# Side-chain edits in a minibinder against A-type ATP synthase subunit E 1

The target was subunit E 1 of the A-type ATP synthase from Methanospirillum hungatei JF-1. Its site was a helical surface mixing hydrophobic, polar and charged residues.

Target sequence: MGLDAVIAEIKEKGRHEAETIVNEGSARKDEIMNAAKQEVEKIHLTVRDEVEKNLSHIISQEEAAAHLIVKRQVLNAQKDLMDQVYKQALDKIVSMPESFHEEAITSLLRKAKEEIPKGRVSCAARDEKILKNVLKQSEFSAYTFGSVIDTDGGIIVESDDGQLQVDYSYRTFLNQVWESGLKDASDSLFA

Starting sequence of the 87-residue minibinder: MSPRRRREILRRLAELRRLIARDERLAARLRREFERAIRDLFRGRLDSAEGIDHIADIIAAMVGVGIRLALLLAAYRELAEELRRGS

Predicted starting complex, target first:
């Protein structure tokens, strides 16, 4: 083996070692870049998912708040309509003919006798003359006229000692019908 | 009490039972009409002024029936008590 062959072998070995170093460096670079790409992609997906969850939550909260506002407005409008119905119903009962009020007073006095056999009877100013005339009947001889009271109609009967009282006012009957009817209507609307 | 009075009381109790049942059916019908009219008003199927007036008429009728039932029930209870005392 000549001197020229030994020199060529040394140069080829150096060239191969340089190529190996460069190839290992390039592979290492590719590994680092791919790991960084994967990490950046993972961060992007995480941030995207967090933004989507937060946006969805905000939208749901705003929709729920808007729904509550609308529901409250509808309930308030329904209450206002029912307040008008109640007032107009009472006005219609009050505006009944005198014969209606006389029959009502007579009927309610007969019912009151079951609970308070003897006592005082009070009524609205409209009905004072009617009540005093009805109380002249012998079947009501145990009752006396009490007073004119602030009521829309009907009677209030109390015992002479004041320990028993029955409220047979028109408003009492209207409230009974009203509370029962509203409960049934509410159950039907929200069933 | 005499047998004649007892038969008269029983006849009147039967008539009062019929009248009470009639008025209870009327009250039930008026309650159903009330519920329907309320639904129609809240769902916008009725003009508000006409709907309020109609429902107010139903309620006034229900109160009138309630007062009449109070009379009929009082009469029934009085005659039933007389029958009980006389037996």
């Amino acid at each position: 083996m000549g001197l020229d062959a030994v020199i060529a072998e040394i140069k080829e070995k150096g060239r191969h070692e340089a190529e190996t170093i460069v190839n290992e460096g390039s592979a290492r670079k590719d590994e680092i870049m791919n790991a960084a790409k994967q990490e950046v992609e993972k961060i992007h997906l995480t941030v995207r998912d967090e933004v989507e969850k937060n946006l969805s939550h905000i939208i749901s909260q705003e929709e729920a708040a808007a729904h509550l506002i609308v529901k409250r407005q509808v309930l308030n409008a329904q209450k206002d309509l029912m307040d008008q119905v109640y007032k107009q119903a009472l006005d219609k009962i009050v505006s009944m003919p005198e014969s209606f009020h006389e029959e009502a007073i007579t009927s309610l006095l007969r019912k009151a006798k079951e609970e308070i056999p003897k006592g005082r009877v009070s009524c609205a100013a409209r009905d004072e003359k009617i009540l005093k005339n009805v109380l002249k009947q012998s079947e009501f001889s145990a009752y006396t006229f009490g007073s004119v009271i602030d009521t829309d109609g009907g009677i209030i009967v109390e015992s002479d000692d004041g320990q028993l009282q029955v409220d047979y006012s028109y408003r009492t009957f209207l409230n009974q019908v009203w509370e029962s009817g509203l409960k049934d209507a509410s159950d039907s609307l929200f069933a | 009490m005499s047998p004649r009075r007892r038969r008269e009381i029983l006849r009147r109790l039967a008539e009062l039972r019929r009248l009470i049942a009639r008025d209870e059916r009327l009250a039930a019908r008026l309650r159903r009409e009330f519920e329907r009219a309320i639904r129609d008003l809240f769902r916008g199927r009725l003009d508000s002024a006409e709907g309020i007036d109609h429902i107010a008429d139903i309620i006034a009728a229900m109160v009138g029936v309630g007062i009449r039932l109070a009379l009929l029930l009082a009469a029934y209870r009085e005659l039933a008590e007389e029958l009980r005392r006389g037996s």

Nothing here was measured; every structure and outcome was predicted. Each mutant was compared with its parent, the best design up to that point. Edited positions always belong to the binder.

## 1. Positions 42 and 70

The mutant with F to T at position 42 and A to D at position 70 was predicted to preserve affinity. On the binder's first helix, F42 had rested against target Q78, L81, M82 and L189, whereas threonine only grazed Q78 and M82. On the second helix, position 70 exchanged contact with target K111 for a hydrogen bond to S107, possibly offsetting the lost packing. Neither edit was kept.

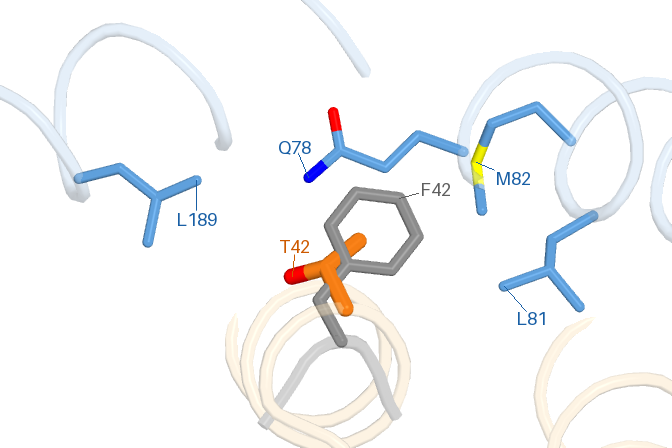
F to T at position 42 beside target Q78, L81, M82 and L189, with the old side chain gray, the new one orange and target residues blue. Only one of the repeated predictions is pictured each time, with dashes for its possible hydrogen bonds; the text goes by what most predictions agree on, which may be fewer bonds.

## 2. Position 35

Predicted binding improved with E to I at position 35. Both side chains lay against target D184, but glutamate had placed a negative charge beside this acidic residue. Relief of that repulsion probably explained the gain, and the mutant became the parent.

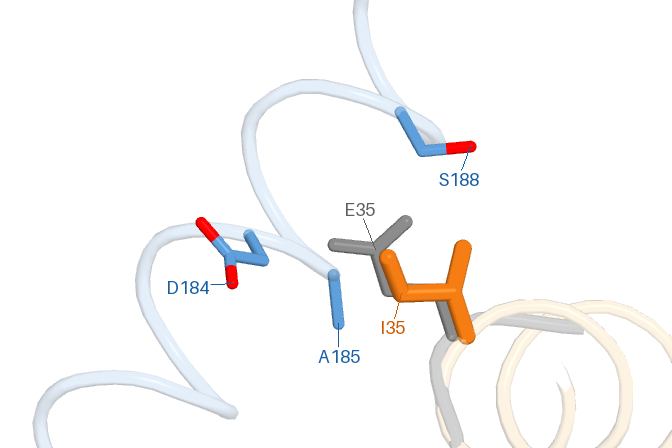
E to I at position 35, with target D184, A185 and S188.

## 3. Positions 67 and 77

According to the model, I to H at position 67 with R to H at position 77 probably lowered affinity. Binder I67 had touched target A104 and Y170; histidine hydrogen-bonded to S107 but set a polar ring among A104, L108 and F173. Position 77 lost its salt bridge to target E114. Either change could have been responsible, and both were dropped.

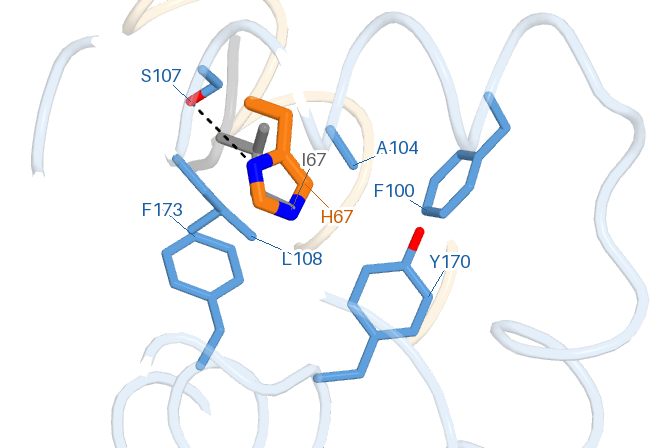
I to H at position 67, with target A104, S107, L108, Y170 and F173.

## 4. Positions 48 and 66

S to P at position 48 with G to K at position 66 was expected to strengthen binding. Lysine reached target F173 and Q176, where glycine had made no stable contact. Proline gave up serine's marginal contact with target L81, although it may have steadied the start of the second helix. Their contributions could not be separated, and both were carried forward.

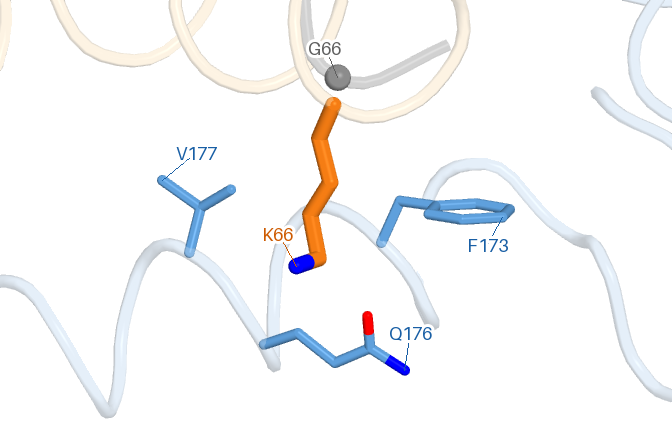
G to K at position 66, with target F173, Q176 and V177.

## 5. Positions 31, 56, 63 and 64

This mutant combined R to H at position 31, A to S at position 56, V to L at position 63 and G to F at position 64, and was modelled as binding far more weakly than the parent. Histidine replaced a salt bridge to target D184 with a hydrogen bond, while serine brought a hydroxyl against target Q88 and A89. Leucine lost target V177, and phenylalanine added bulk against I93, M96 and F100. Crowding between the helices was plausible, but no single edit could be blamed. The parent was retained.

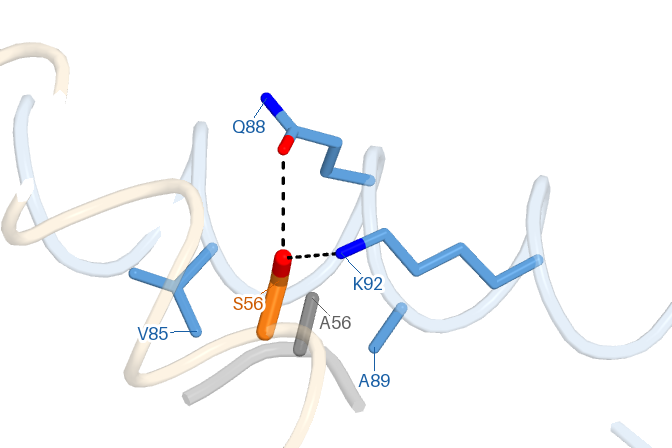
A to S at position 56, with target V85, Q88, A89 and K92.

## 6. Positions 35 and 66

What I to R at position 35 and K to E at position 66 did to predicted binding was essentially nothing. Arginine kept the contact with target D184 and added A185, without forming a salt bridge. Glutamate lost lysine's packing and merely brushed target F173 and V177. Opposing effects may have cancelled, and neither edit was adopted.

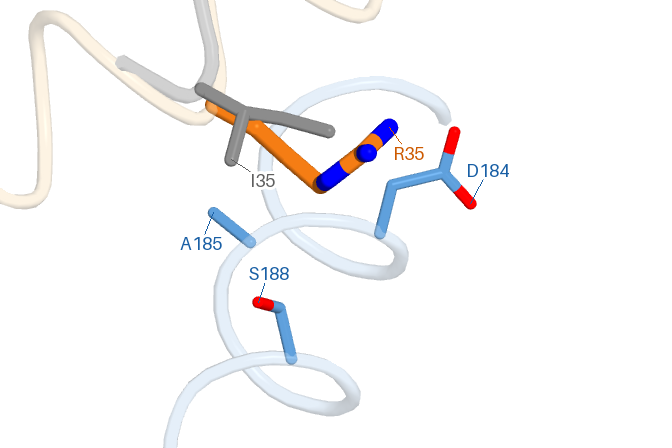
I to R at position 35, with target D184, A185 and S188.

## 7. Position 42

The prediction classed F to L at position 42 as affinity-lowering. Leucine still met target Q78, M82 and L189 but no longer L81, and binder R39 lost its hydrogen bond to target S188. Size alone was an incomplete explanation, since the smaller threonine had been tolerated in mutant 1 alongside another edit. The parent stood.

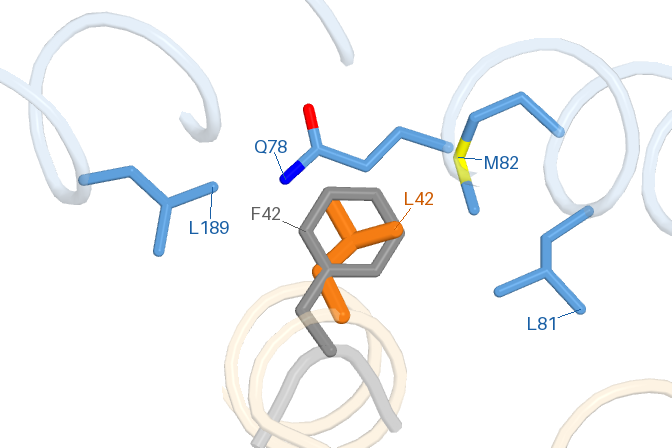
F to L at position 42, with target Q78, L81, M82 and L189.

## 8. Positions 39, 56, 59 and 66

With R to Y at position 39, A to V at position 56, I to W at position 59 and K to I at position 66, computed binding worsened greatly. The binder could not be placed reliably, so its new contacts were unknown. In the parent, A56 and I59 both sat against target A89, and enlarging them may have prevented a close fit. All four edits were discarded.

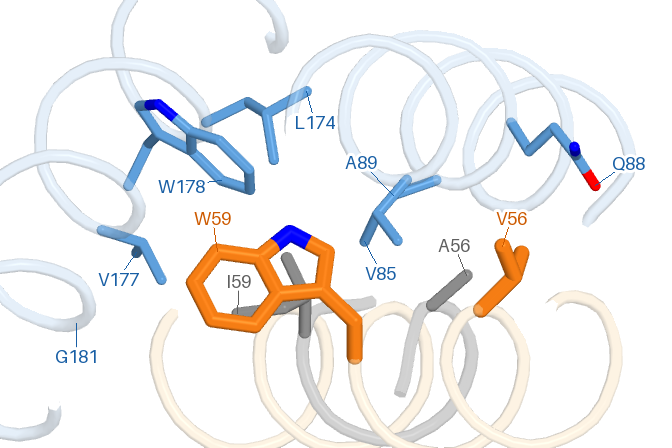
I to W at position 59 and A to V at position 56, with target Q88, A89, V177 and W178.

## 9. Positions 38, 41, 42 and 67

In the model, I to D at position 38, L to F at position 41, F to S at position 42 and I to T at position 67 probably lowered affinity by a wide margin. Again, no trustworthy complex emerged. Binder I38, F42 and I67 had covered hydrophobic target residues, including M82, L189 and L108, which charged or polar replacements presumably suited poorly. The parent was unchanged.

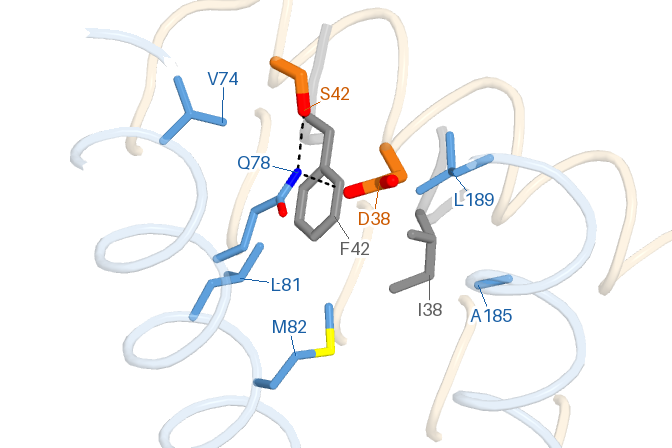
F to S at position 42 and I to D at position 38, with target L81, M82, A185 and L189.

## 10. Positions 42, 52, 55 and 71

Together, F to L at position 42, I to V at positions 52 and 55, and L to G at position 71 were expected to strengthen binding. Here leucine kept target L81 and lost L189. Both valines stayed on target V85, though position 52 released L81, and glycine largely withdrew from target S107 and R110.

Nearby, binder A74 gained contact with target R110, and binder E78 formed a salt bridge with target K113. Smaller side chains may have let the second helix settle differently, but the gain belonged to the combination, which included an edit that had been unfavorable alone. This mutant became the parent.

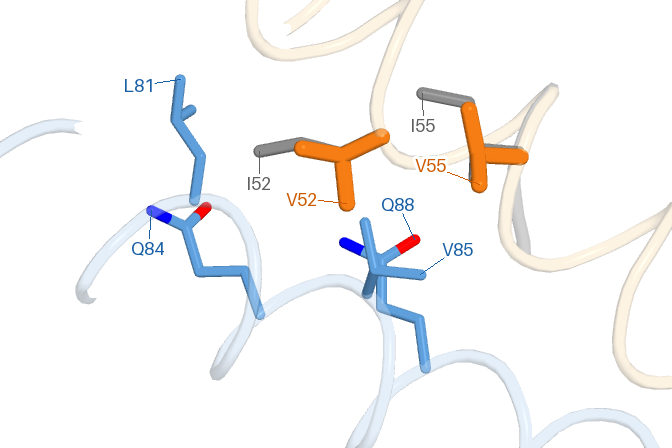
I to V at positions 52 and 55, with target L81, Q84, V85 and Q88.

## 11. Position 53

The mutant with D to E at position 53 was computed to bind about as strongly as the parent. Both acids formed a salt bridge with target K92, suggesting that the extra length mattered little. Aspartate was retained.

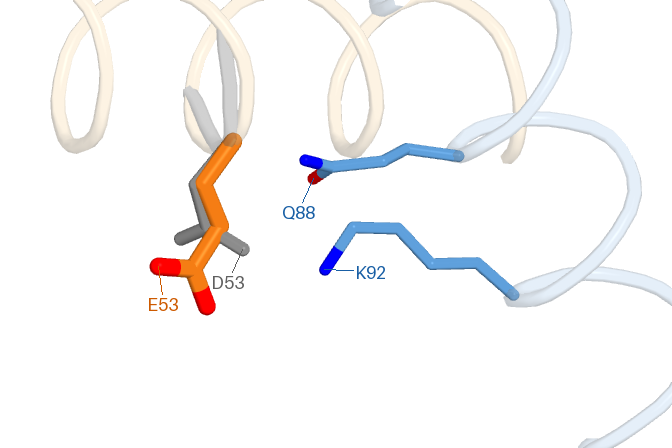
D to E at position 53, with target Q88 and K92.

## 12. Position 63

The effect of V to F at position 63 on predicted binding was negligible. The ring kept target I93, F173 and L174, added F100 and Y170, and lost V177. Its wider reach may have been offset elsewhere, as binder R39 lost its hydrogen bond to target S188. Valine stayed.

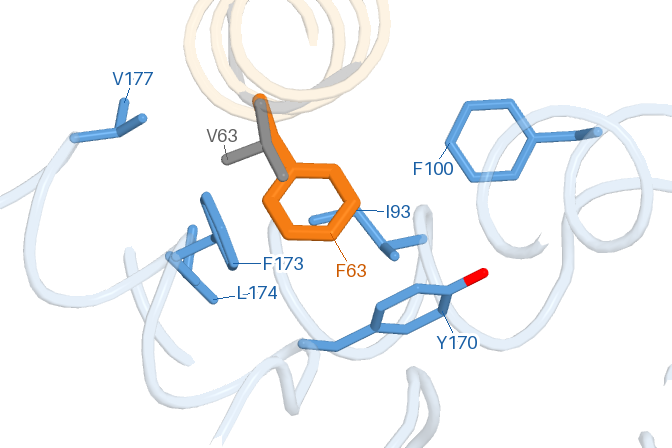
V to F at position 63, with target I93, F100, Y170, F173, L174 and V177.

## 13. Position 43

R to I at position 43 was classed by the prediction as affinity-preserving. Arginine had only skimmed target L189, and isoleucine made no lasting contact, consistent with a peripheral position. The edit was not kept.

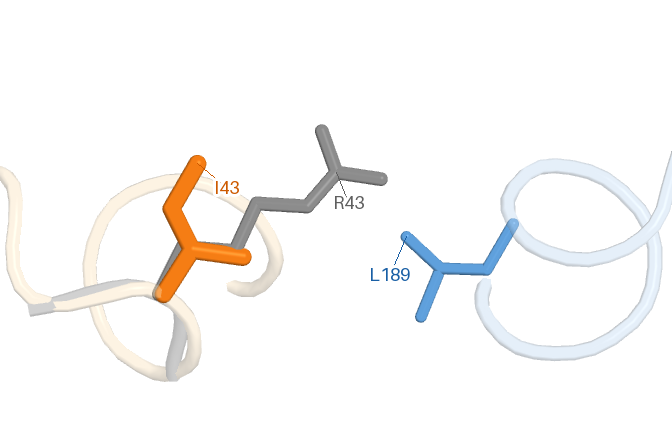
R to I at position 43, with target L189.

## 14. Position 67

Modelled binding held with I to Q at position 67. Glutamine lost target A104 but still lay against L108, Y170 and F173, perhaps because its flexible methylene groups stood in for isoleucine. The parent remained.

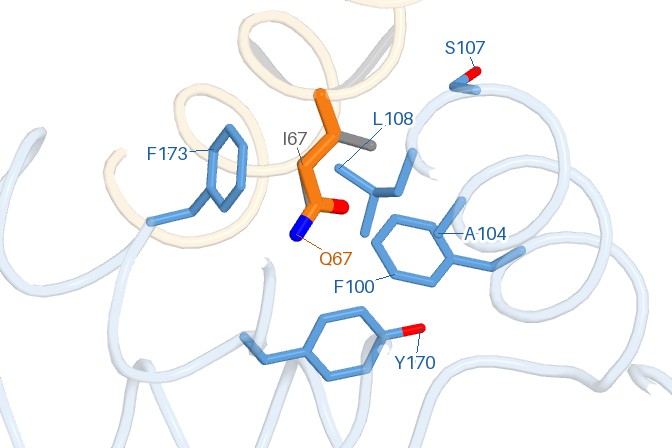
I to Q at position 67, with target A104, L108, Y170 and F173.

## The best design and what the target favored

Mutant 10 was the best design, with far better predicted binding than the start and a confidently modelled interface. It carried the new residues I35, L42, P48, V52, V55, K66 and G71.

Final sequence: MSPRRRREILRRLAELRRLIARDERLAARLRREFIRAIRDLLRGRLDPAEGVDHVADIIAAMVGVKIRLAGLLAAYRELAEELRRGS

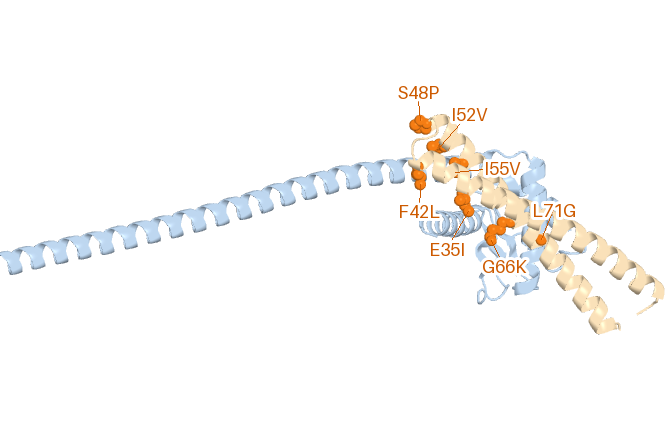
The final complex, with the target pale blue, the binder pale orange and side chains that differ from the start as orange spheres.

The predictions favored a hydrophobic face of modestly sized side chains. Binder L41, L42, V52 and V55 covered the target around L81 and V85, while binder A56, I59, V63 and I67 spanned target A89, I93, L108, F173 and V177. Position 63 also accepted phenylalanine and position 67 glutamine, without benefit, and the preference at position 42 depended on accompanying edits.

Around this face, the favored design placed acids at positions 53 and 57 against target K92 and at 78 against K113, with arginines at 31 and 77 against target D184 and E114. A long side chain at 66 and a minimal one at 71 accompanied gains, though neither was tested alone. The predictions argued against an acid at position 35 and, from combined edits only, against added bulk around positions 56, 59 and 64 or several polar replacements across the hydrophobic face.